Biochemist: The target is an SMI1/KNR4 family protein from Bacillaceae: MNNYNFLLKYIVNEDNTQNMKHEFYPLKKDEIKSAEERMGLSFPKELRNFYMTIGYGFMHRDLENQFNRLIDPHSVVDIRLREDFYEFDPDLELYEDDTKLVFFEIVEGFYLSIDFKEQSGKNAVYFVDTLICDSFGEFLMRYDQNSKFYYDLLES

The starting design is a 94-residue minibinder: MSANKIIRRIIRILLKRVNGDDDDDDDDDDDDDDDDYYYYRTKSPFRLVRIILIYLGPRISREEKKGILKIIKESGGDLAVVLKIVLSIVKKVQ

This is the structural model for those sequences.
């Protein structure tokens, strides 16, 4: 059961004058739906719920030279469709498995993907073909606590 | 903070390229780790703009980003055009 309440404090607003560990930007429902219309698919359930309740943005903002970017809905679709800024991107050759959706950018051109297929209400997170977490929700909880928890898995 | 450092680094790279400066000896007082400088230094002007628009993206509408892309494509990625666009973007969001 996905509860993203532990991330609510990182949503940026007019009164937030200090940079937090993470920075999230709210999304309007129509922005999510229009991205799904472009893609011809609904976002994986756990990701869609994150967009609806938290938004998109950046995690571990104190880590230099890393995005750690939870990608906004329309940019996720640009990447999947190879459109706009992603039209001729050789890095995306590793991410052609259409059963998964690129949703997270560690550094420029290196991504994590979320599985469209659910297992017990959970969408797994992958680096290419390597399983990172059984659940997007679990990924966020572990990643919030430890910015490097999956690094050893990237080397396999 | 980190985003501002990266954006300034990208501007510096574009300035060096526009001026034809290819000095790879760095004897400055700069004690910073240069791994990120070399990483960004290998990227095309198009990729550098994309990185900047990712960091500044919440402040720039999707329509504005598409307009920027169109200008860069029409110029064929001309360095002076790219640098002018980058400086304009940074000035607008400050």
């Amino acid at each position: 059961m996905n509860n993203y309440n532990f991330l609510l404090k990182y949503i940026v607003n007019e009164d937030n004058t200090q940079n937090m560990k993470h920075e999230f930007y709210p999304l309007k429902k129509d922005e999510i739906k229009s991205a799904e219309e472009r893609m011809g698919l609904s976002f994986p359930k756990e990701l869609r719920n994150f967009y609806m309740t938290i938004g998109y943005g950046f995690m571990h903002r104190d880590l230099e030279n890393q995005f750690n970017r939870l990608i906004d809905p329309h940019s996720v679709v640009d990447i999947r469709l190879r459109e706009d800024f992603y039209e001729f991107d050789p890095d995306l050759e590793l991410y052609e498995d259409d059963t998964k959706l690129v949703f997270f950018e560690i550094v420029e051109g290196f991504y994590l993907s979320i599985d469209f297929k659910e297992q017990s209400g959970k969408n797994a997170v992958y680096f290419v073909d390597t399983l990172i977490c059984d659940s997007f929700g679990e990924f966020l909880m572990r990643y919030d606590q430890n910015s490097k928890f999956y690094y050893d898995l990237l080397e396999s | 903070m980190s985003a501002n450092k990266i954006i300034r680094r990208i501007i510096r790279i574009l300035l060096k390229r526009v001026n034809g400066d290819d000095d790879d000896d760095d004897d400055d007082d700069d004690d910073d780790d240069d791994d990120d400088y070399y990483y960004y230094r290998t990227k095309s002007p198009f990729r550098l703009v994309r990185i900047i628009l990712i960091y500044l993206g919440p402040r720039i509408s999707r329509e504005e980003k598409k307009g920027i892309l169109k200008i860069i494509k029409e110029s064929g990625g001309d360095l002076a055009v790219v640098l002018k666009i980058v400086l304009s973007i940074v000035k607008k969001v400050q």

How does it sit on the target?

Structural biologist: The structures and binding changes here are all computed predictions, not measurements. The binder's third helix lies across the target's Phe58, Phe67 and Phe85, with its Arg47 and Arg50 pairing with the target's Asp89 and Glu108. From the fourth helix, Arg62, Lys66 and Lys73 reach an acidic stretch of the target comprising Asp78, Asp84 and Glu87.

Biochemist: With that as the parent sequence, does changing the binder's methionine 1 to aspartate hurt or help binding?

Structural biologist: Neither, by prediction, so the parent stays. Met1, in the terminal loop, only grazes the target's Asn19, and aspartate finds no lasting partner. A hydrogen bond appears between binder Tyr40 and target Asn65, without evident benefit.

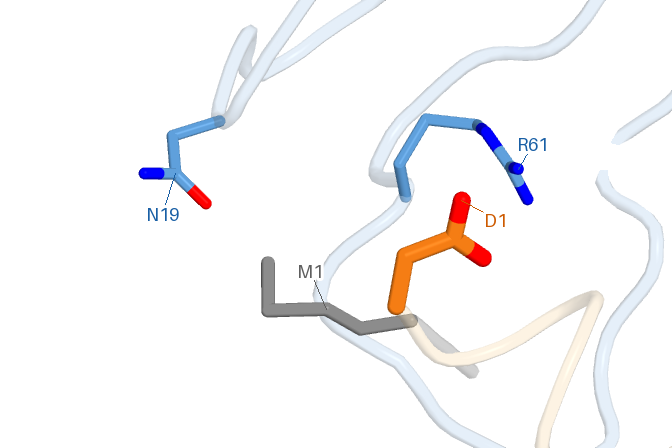
Methionine 1 to aspartate, with the old side chain in gray, the new one in orange, and target Asn19 and Arg61 in blue. The close-ups each come from a single predicted structure, whose polar contacts are dashed; the discussion ignores those that don't recur across predictions.

Biochemist: Does isoleucine 6 to valine enhance binding?

Structural biologist: No, predicted binding is essentially unaltered, and isoleucine stays. In the first helix, Ile6 brushes the target's Asn65, a touch the shorter valine loses. Binder Met1 gains a backbone hydrogen bond with target Arg61 and rests on target Glu64, but binder Asp34 also nears that glutamate, so small gains and costs may cancel.

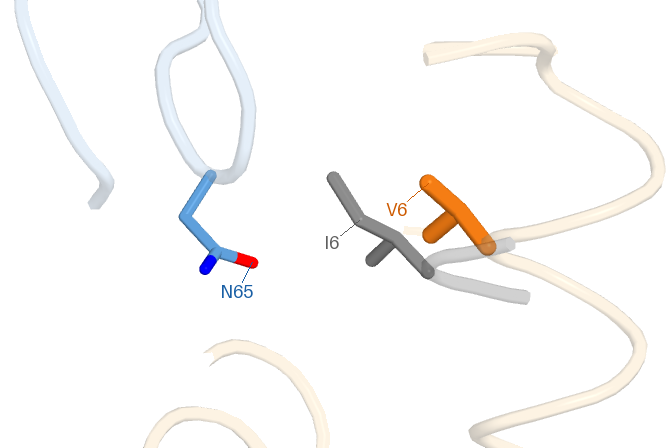
Isoleucine 6 to valine, beside target Asn65.

Biochemist: My colleague thinks valine 90 to alanine binds more poorly than the parent. Is that true?

Structural biologist: No, it is predicted to bind more strongly, and it becomes the parent sequence. Neither residue, in the fifth helix, keeps contact with the target. The hydrogen bonds from binder Met1 to target Arg61 and binder Tyr40 to target Asn65 now appear together, though each also turns up in a neutral mutant. A smaller side chain may let the binder settle differently, but the contacts leave the cause open.

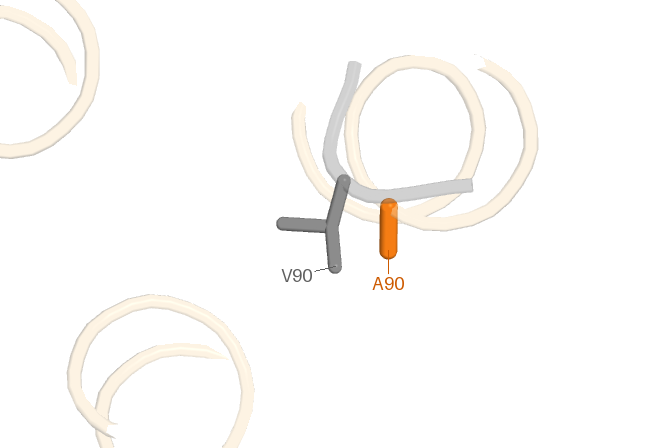
Valine 90 to alanine, with no target residue near enough to draw.

Biochemist: Would lysine 65 to arginine outcompete this new parent?

Structural biologist: No, it would be expected to lose, so lysine stays. Lys65, in the fourth helix, skims the target's Phe85. Arginine also skims target Asp72 and Ser75 but forms no salt bridge. Perhaps its bulkier head is awkward to accommodate, although such faint contacts explain little.

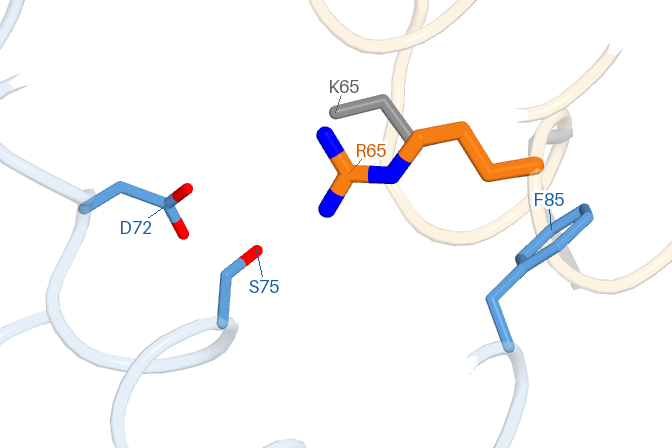
Lysine 65 to arginine, near target Asp72, Ser75 and Phe85.

Biochemist: Take lysine 43 to arginine, proline 58 to glutamine and leucine 69 to glutamate together. Do they hurt or help?

Structural biologist: They hurt predicted binding badly and are dropped. Leu69, in the fourth helix, lies against the target's Asp84 and Phe85. Glutamate still packs there, but brings negative charge close to target Asp84 and Glu87. In the binder's loops, Arg43 preserves the salt bridge to target Glu108, while Gln58 loosens proline's contact with target Tyr25. Hydrogen bonds to target Arg61 and Asn65 also disappear. Charge repulsion is a likely contributor, but the mutations aren't separated.

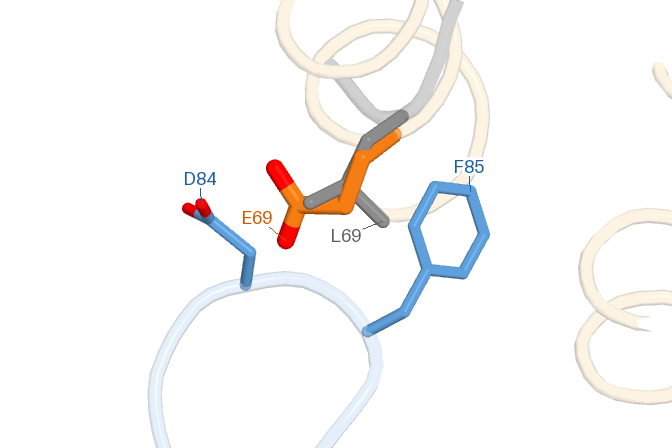
Leucine 69 to glutamate, against target Asp84 and Phe85.

Biochemist: Does combining phenylalanine 46 to isoleucine, proline 58 to glycine and alanine 90 to valine enhance binding?

Structural biologist: No, it greatly reduces modelled binding, so the parent stands. Ile46, in the third helix, meets the target's Phe85 as phenylalanine does. Gly58 gives up the packing against target Tyr25 and probably makes the loop more flexible. Val90 reverses the earlier gain, and binder Met1 loses its bond to target Arg61. Any of these could contribute.

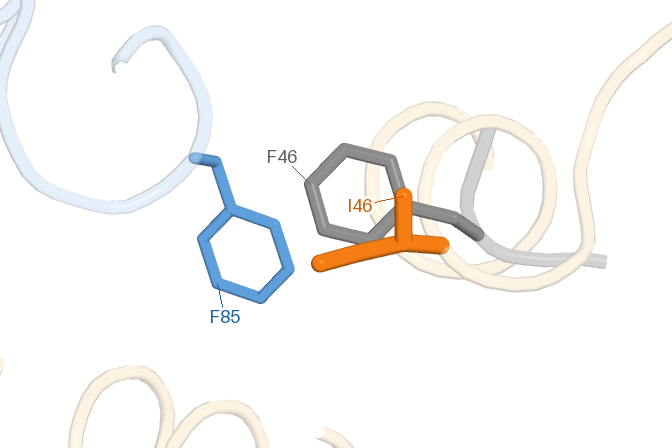
Phenylalanine 46 to isoleucine, beside target Phe85.

Biochemist: My colleague expects poorer binding from tyrosine 39 to leucine, tyrosine 40 to histidine and arginine 47 to phenylalanine together. Do you agree?

Structural biologist: Yes, predicted binding is far weaker, and none is kept. Arg47 forms salt bridges with the target's Asp89, Asp91 and Glu108, which an uncharged ring cannot replace. In the second helix, Tyr39 lies against target Asn65 and hydrogen-bonds to the backbone of Glu108, while binder Tyr40 bonds to Asn65. Their replacements make no lasting contact. Leaving the acidic cluster without its arginine looks costly, but the tyrosines may matter too.

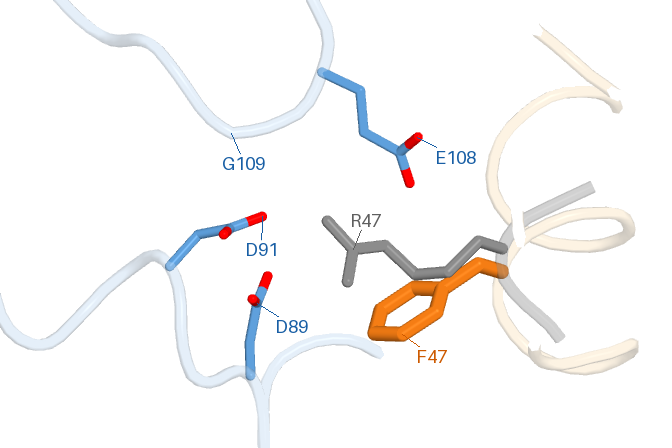
Arginine 47 to phenylalanine, among target Asp89, Asp91, Glu108 and Gly109.

Biochemist: Would a mutant with lysine 43 to tyrosine, arginine 50 to valine and proline 58 to lysine outcompete the parent?

Structural biologist: No, it is predicted to lose by a wide margin and is set aside. It cannot be placed reliably on the target, so I can describe only the old contacts. Arg50 pairs with the target's Asp89 and Glu108, lies against Phe85 and Tyr86, and hydrogen-bonds to the Phe85 backbone. Valine lacks the reach and charge for that. The mutant also removes the lysine that pairs with target Glu108 and the proline that rests on target Tyr25, so the blame may be shared.

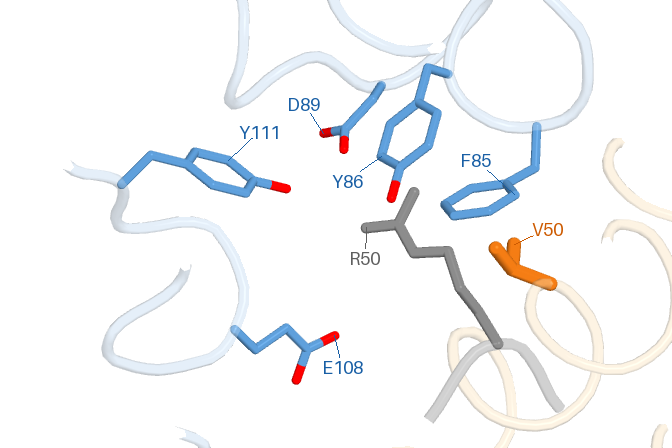
Arginine 50 to valine, with target Phe85, Tyr86, Asp89, Glu108 and Tyr111.

Biochemist: Does tyrosine 55 to arginine help or hurt?

Structural biologist: Neither, in the model, so the parent is unchanged. Tyr55, in the third helix, leans on the target's Phe67. Arginine keeps that contact and adds a hydrogen bond to the backbone of target Gln66. This suggests that packing here doesn't require an aromatic ring.

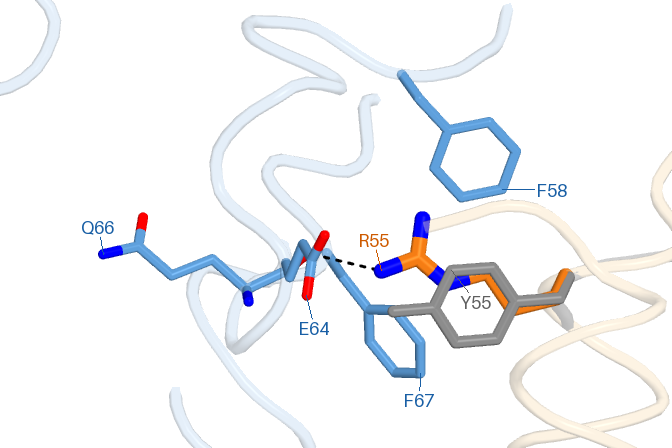
Tyrosine 55 to arginine, near target Phe58, Glu64, Gln66 and Phe67.

Biochemist: Is binding enhanced by glycine 57 to glutamate?

Structural biologist: No, computed binding falls, and glycine stays. Gly57, in the loop after the third helix, just brushes the target's Tyr56. Glutamate gains packing against target Phe58 and a salt bridge with Arg69, but sits near the target's negative Asp72. Binder Lys65 also ends up near the positive Arg69. Those repulsions, or the loss of glycine's backbone freedom, may outweigh the added contacts.

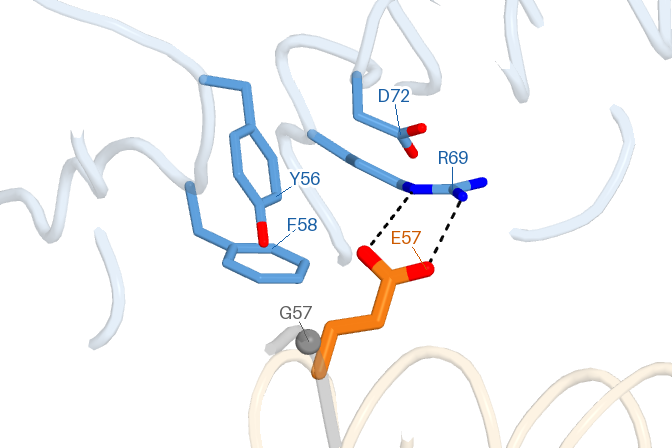
Glycine 57 to glutamate, with target Tyr56, Phe58, Arg69 and Asp72.

Biochemist: My colleague suspects phenylalanine 46 to methionine weakens binding. What is your opinion?

Structural biologist: Predicted binding is comparable, and the parent stays. Both side chains nestle against the target's Phe85, so a flexible hydrophobic chain seems an adequate substitute for the ring.

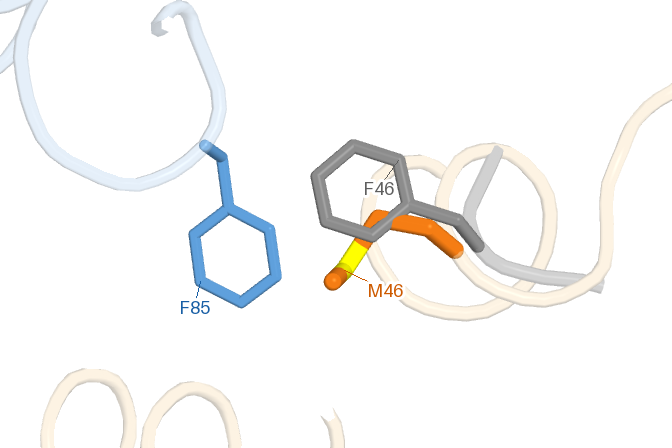
Phenylalanine 46 to methionine, against target Phe85.

Biochemist: Would isoleucine 51 to leucine beat the parent to the target?

Structural biologist: No, the prediction has it losing, so isoleucine stays. From the third helix, Ile51 packs against both Phe67 and Glu108 of the target, whereas leucine keeps only Phe67. Contacts with target Arg61 and Asn65 also go, despite gains at Asp84 and Phe85. The side chains are isomers, so the position of the branch probably matters to the fit.

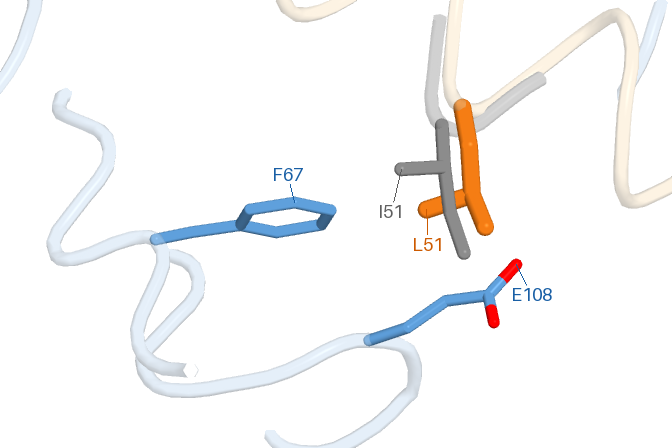
Isoleucine 51 to leucine, beside target Phe67 and Glu108.

Biochemist: And lysine 73 to proline, does that hurt or help?

Structural biologist: It hurts severely in the prediction and isn't kept. Lys73 forms a salt bridge with the target's Glu87, while the mutant has no trustworthy bound arrangement. Proline removes the charge and lacks the backbone hydrogen that a helix uses, so it may also distort the fourth helix.

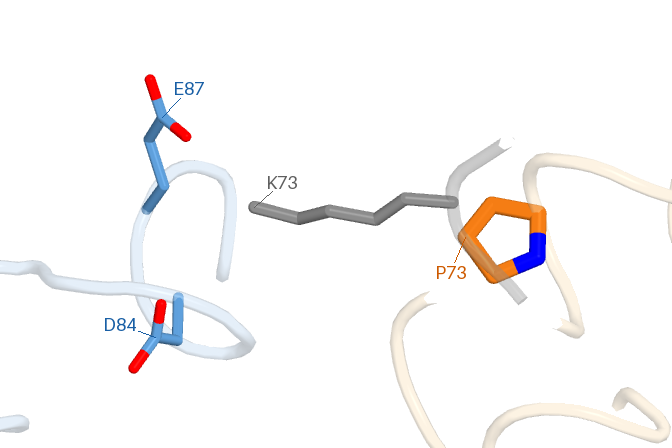
Lysine 73 to proline, with target Asp84 and Glu87.

Biochemist: Do isoleucine 54 to valine, tyrosine 55 to leucine and glutamine 94 to asparagine together enhance binding?

Structural biologist: Yes, they enhance predicted binding, and this mutant becomes the parent sequence. In the third helix, Val54 retains isoleucine's contacts with the target's Phe58, Phe67 and Arg69, and binder Leu55 still rests on Phe67. The binder's terminal residue has no stable contact either way. Elsewhere, binder Tyr39 and Val49 gain packing against target Glu108 and Phe85 respectively, and binder Lys66 regains its salt bridge to target Asp84, while hydrogen bonds to target Asn65 are lost. Smaller side chains may seat the helix better, but no single mutation can take the credit.

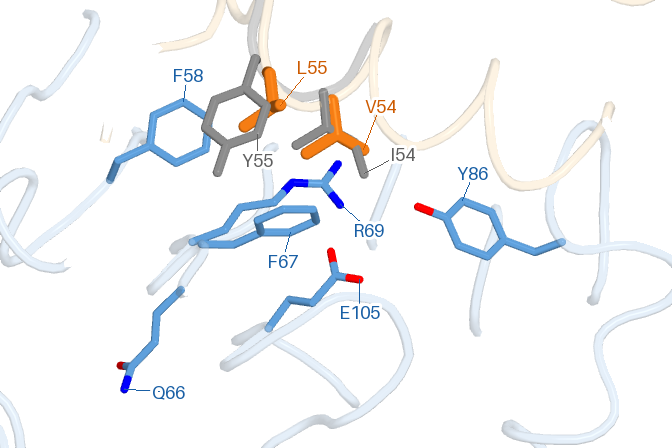
Isoleucine 54 to valine and tyrosine 55 to leucine, with target Phe58, Gln66, Phe67, Arg69, Tyr86 and Glu105.

Biochemist: My colleague thinks serine 2 to valine, tyrosine 40 to arginine and lysine 65 to glutamine together bind more poorly than that parent. Is that so?

Structural biologist: Yes, the prediction agrees, and they are dropped. Unlike serine, Val2 in the terminal loop lightly touches the target's Arg61 and Glu64. Arg40 loses tyrosine's faint contact with target Phe67, and Gln65 grazes target Phe85 as lysine does. The clearer change is indirect: binder Tyr39 and Lys43 both let go of target Glu108. That could explain the decline, though which mutation causes it is unclear.

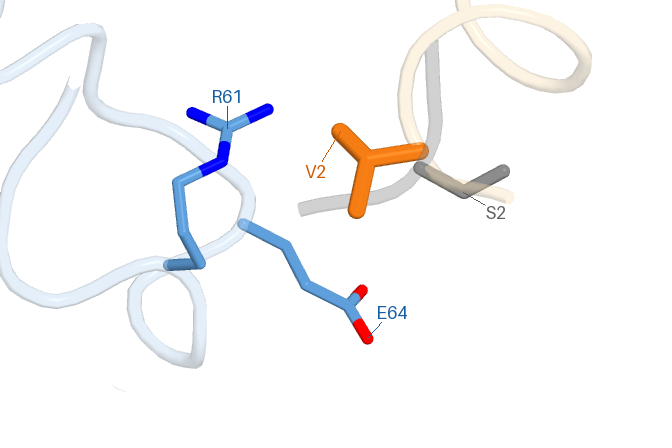
Serine 2 to valine, near target Arg61 and Glu64.

Biochemist: Which design comes out best overall?

Structural biologist: The one carrying valine 90 to alanine, isoleucine 54 to valine, tyrosine 55 to leucine and glutamine 94 to asparagine. It has a confidently modelled interface and is predicted to bind far better than the starting design. Its sequence is: MSANKIIRRIIRILLKRVNGDDDDDDDDDDDDDDDDYYYYRTKSPFRLVRIILVLLGPRISREEKKGILKIIKESGGDLAVVLKIVLSIAKKVN

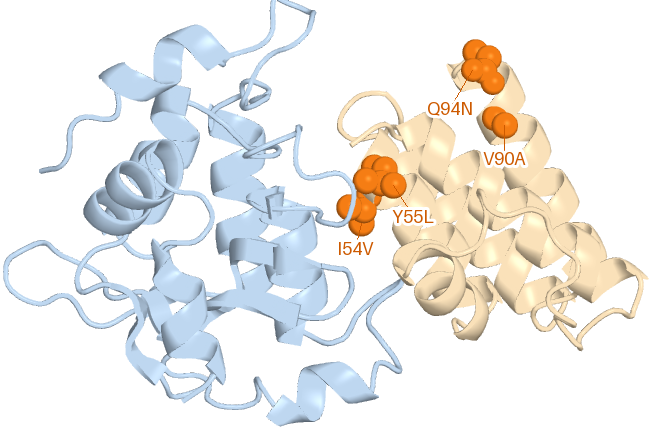
The whole final complex, with the target in pale blue, the binder in pale orange, and side chains that differ from the start as orange spheres.

Biochemist: So what does this target want from a binder?

Structural biologist: The predictions favor a hydrophobic helical face bordered by positive charge. Binder Lys43, Arg47 and Arg50 serve the target's Asp89, Asp91 and Glu108 cluster, while binder Arg62, Lys66 and Lys73 serve its Asp78, Asp84 and Glu87. Binder Val49, Leu53 and Leu69 cover target Phe85, and binder Ile51, Val54 and Leu55 cover target Phe67. On the binder, position 51 prefers isoleucine to leucine, whereas 46 tolerates methionine and 55 needs no ring. Away from the interface, alanine is favored over valine at 90.

The predictions also favor keeping the binder's Tyr39, Pro58, Arg47 and Arg50, though that evidence comes from combined mutations. They argue against acidic side chains near the target's own acids, proline in the fourth helix, and arginine at binder position 65, and they show that extra contacts alone need not improve a design.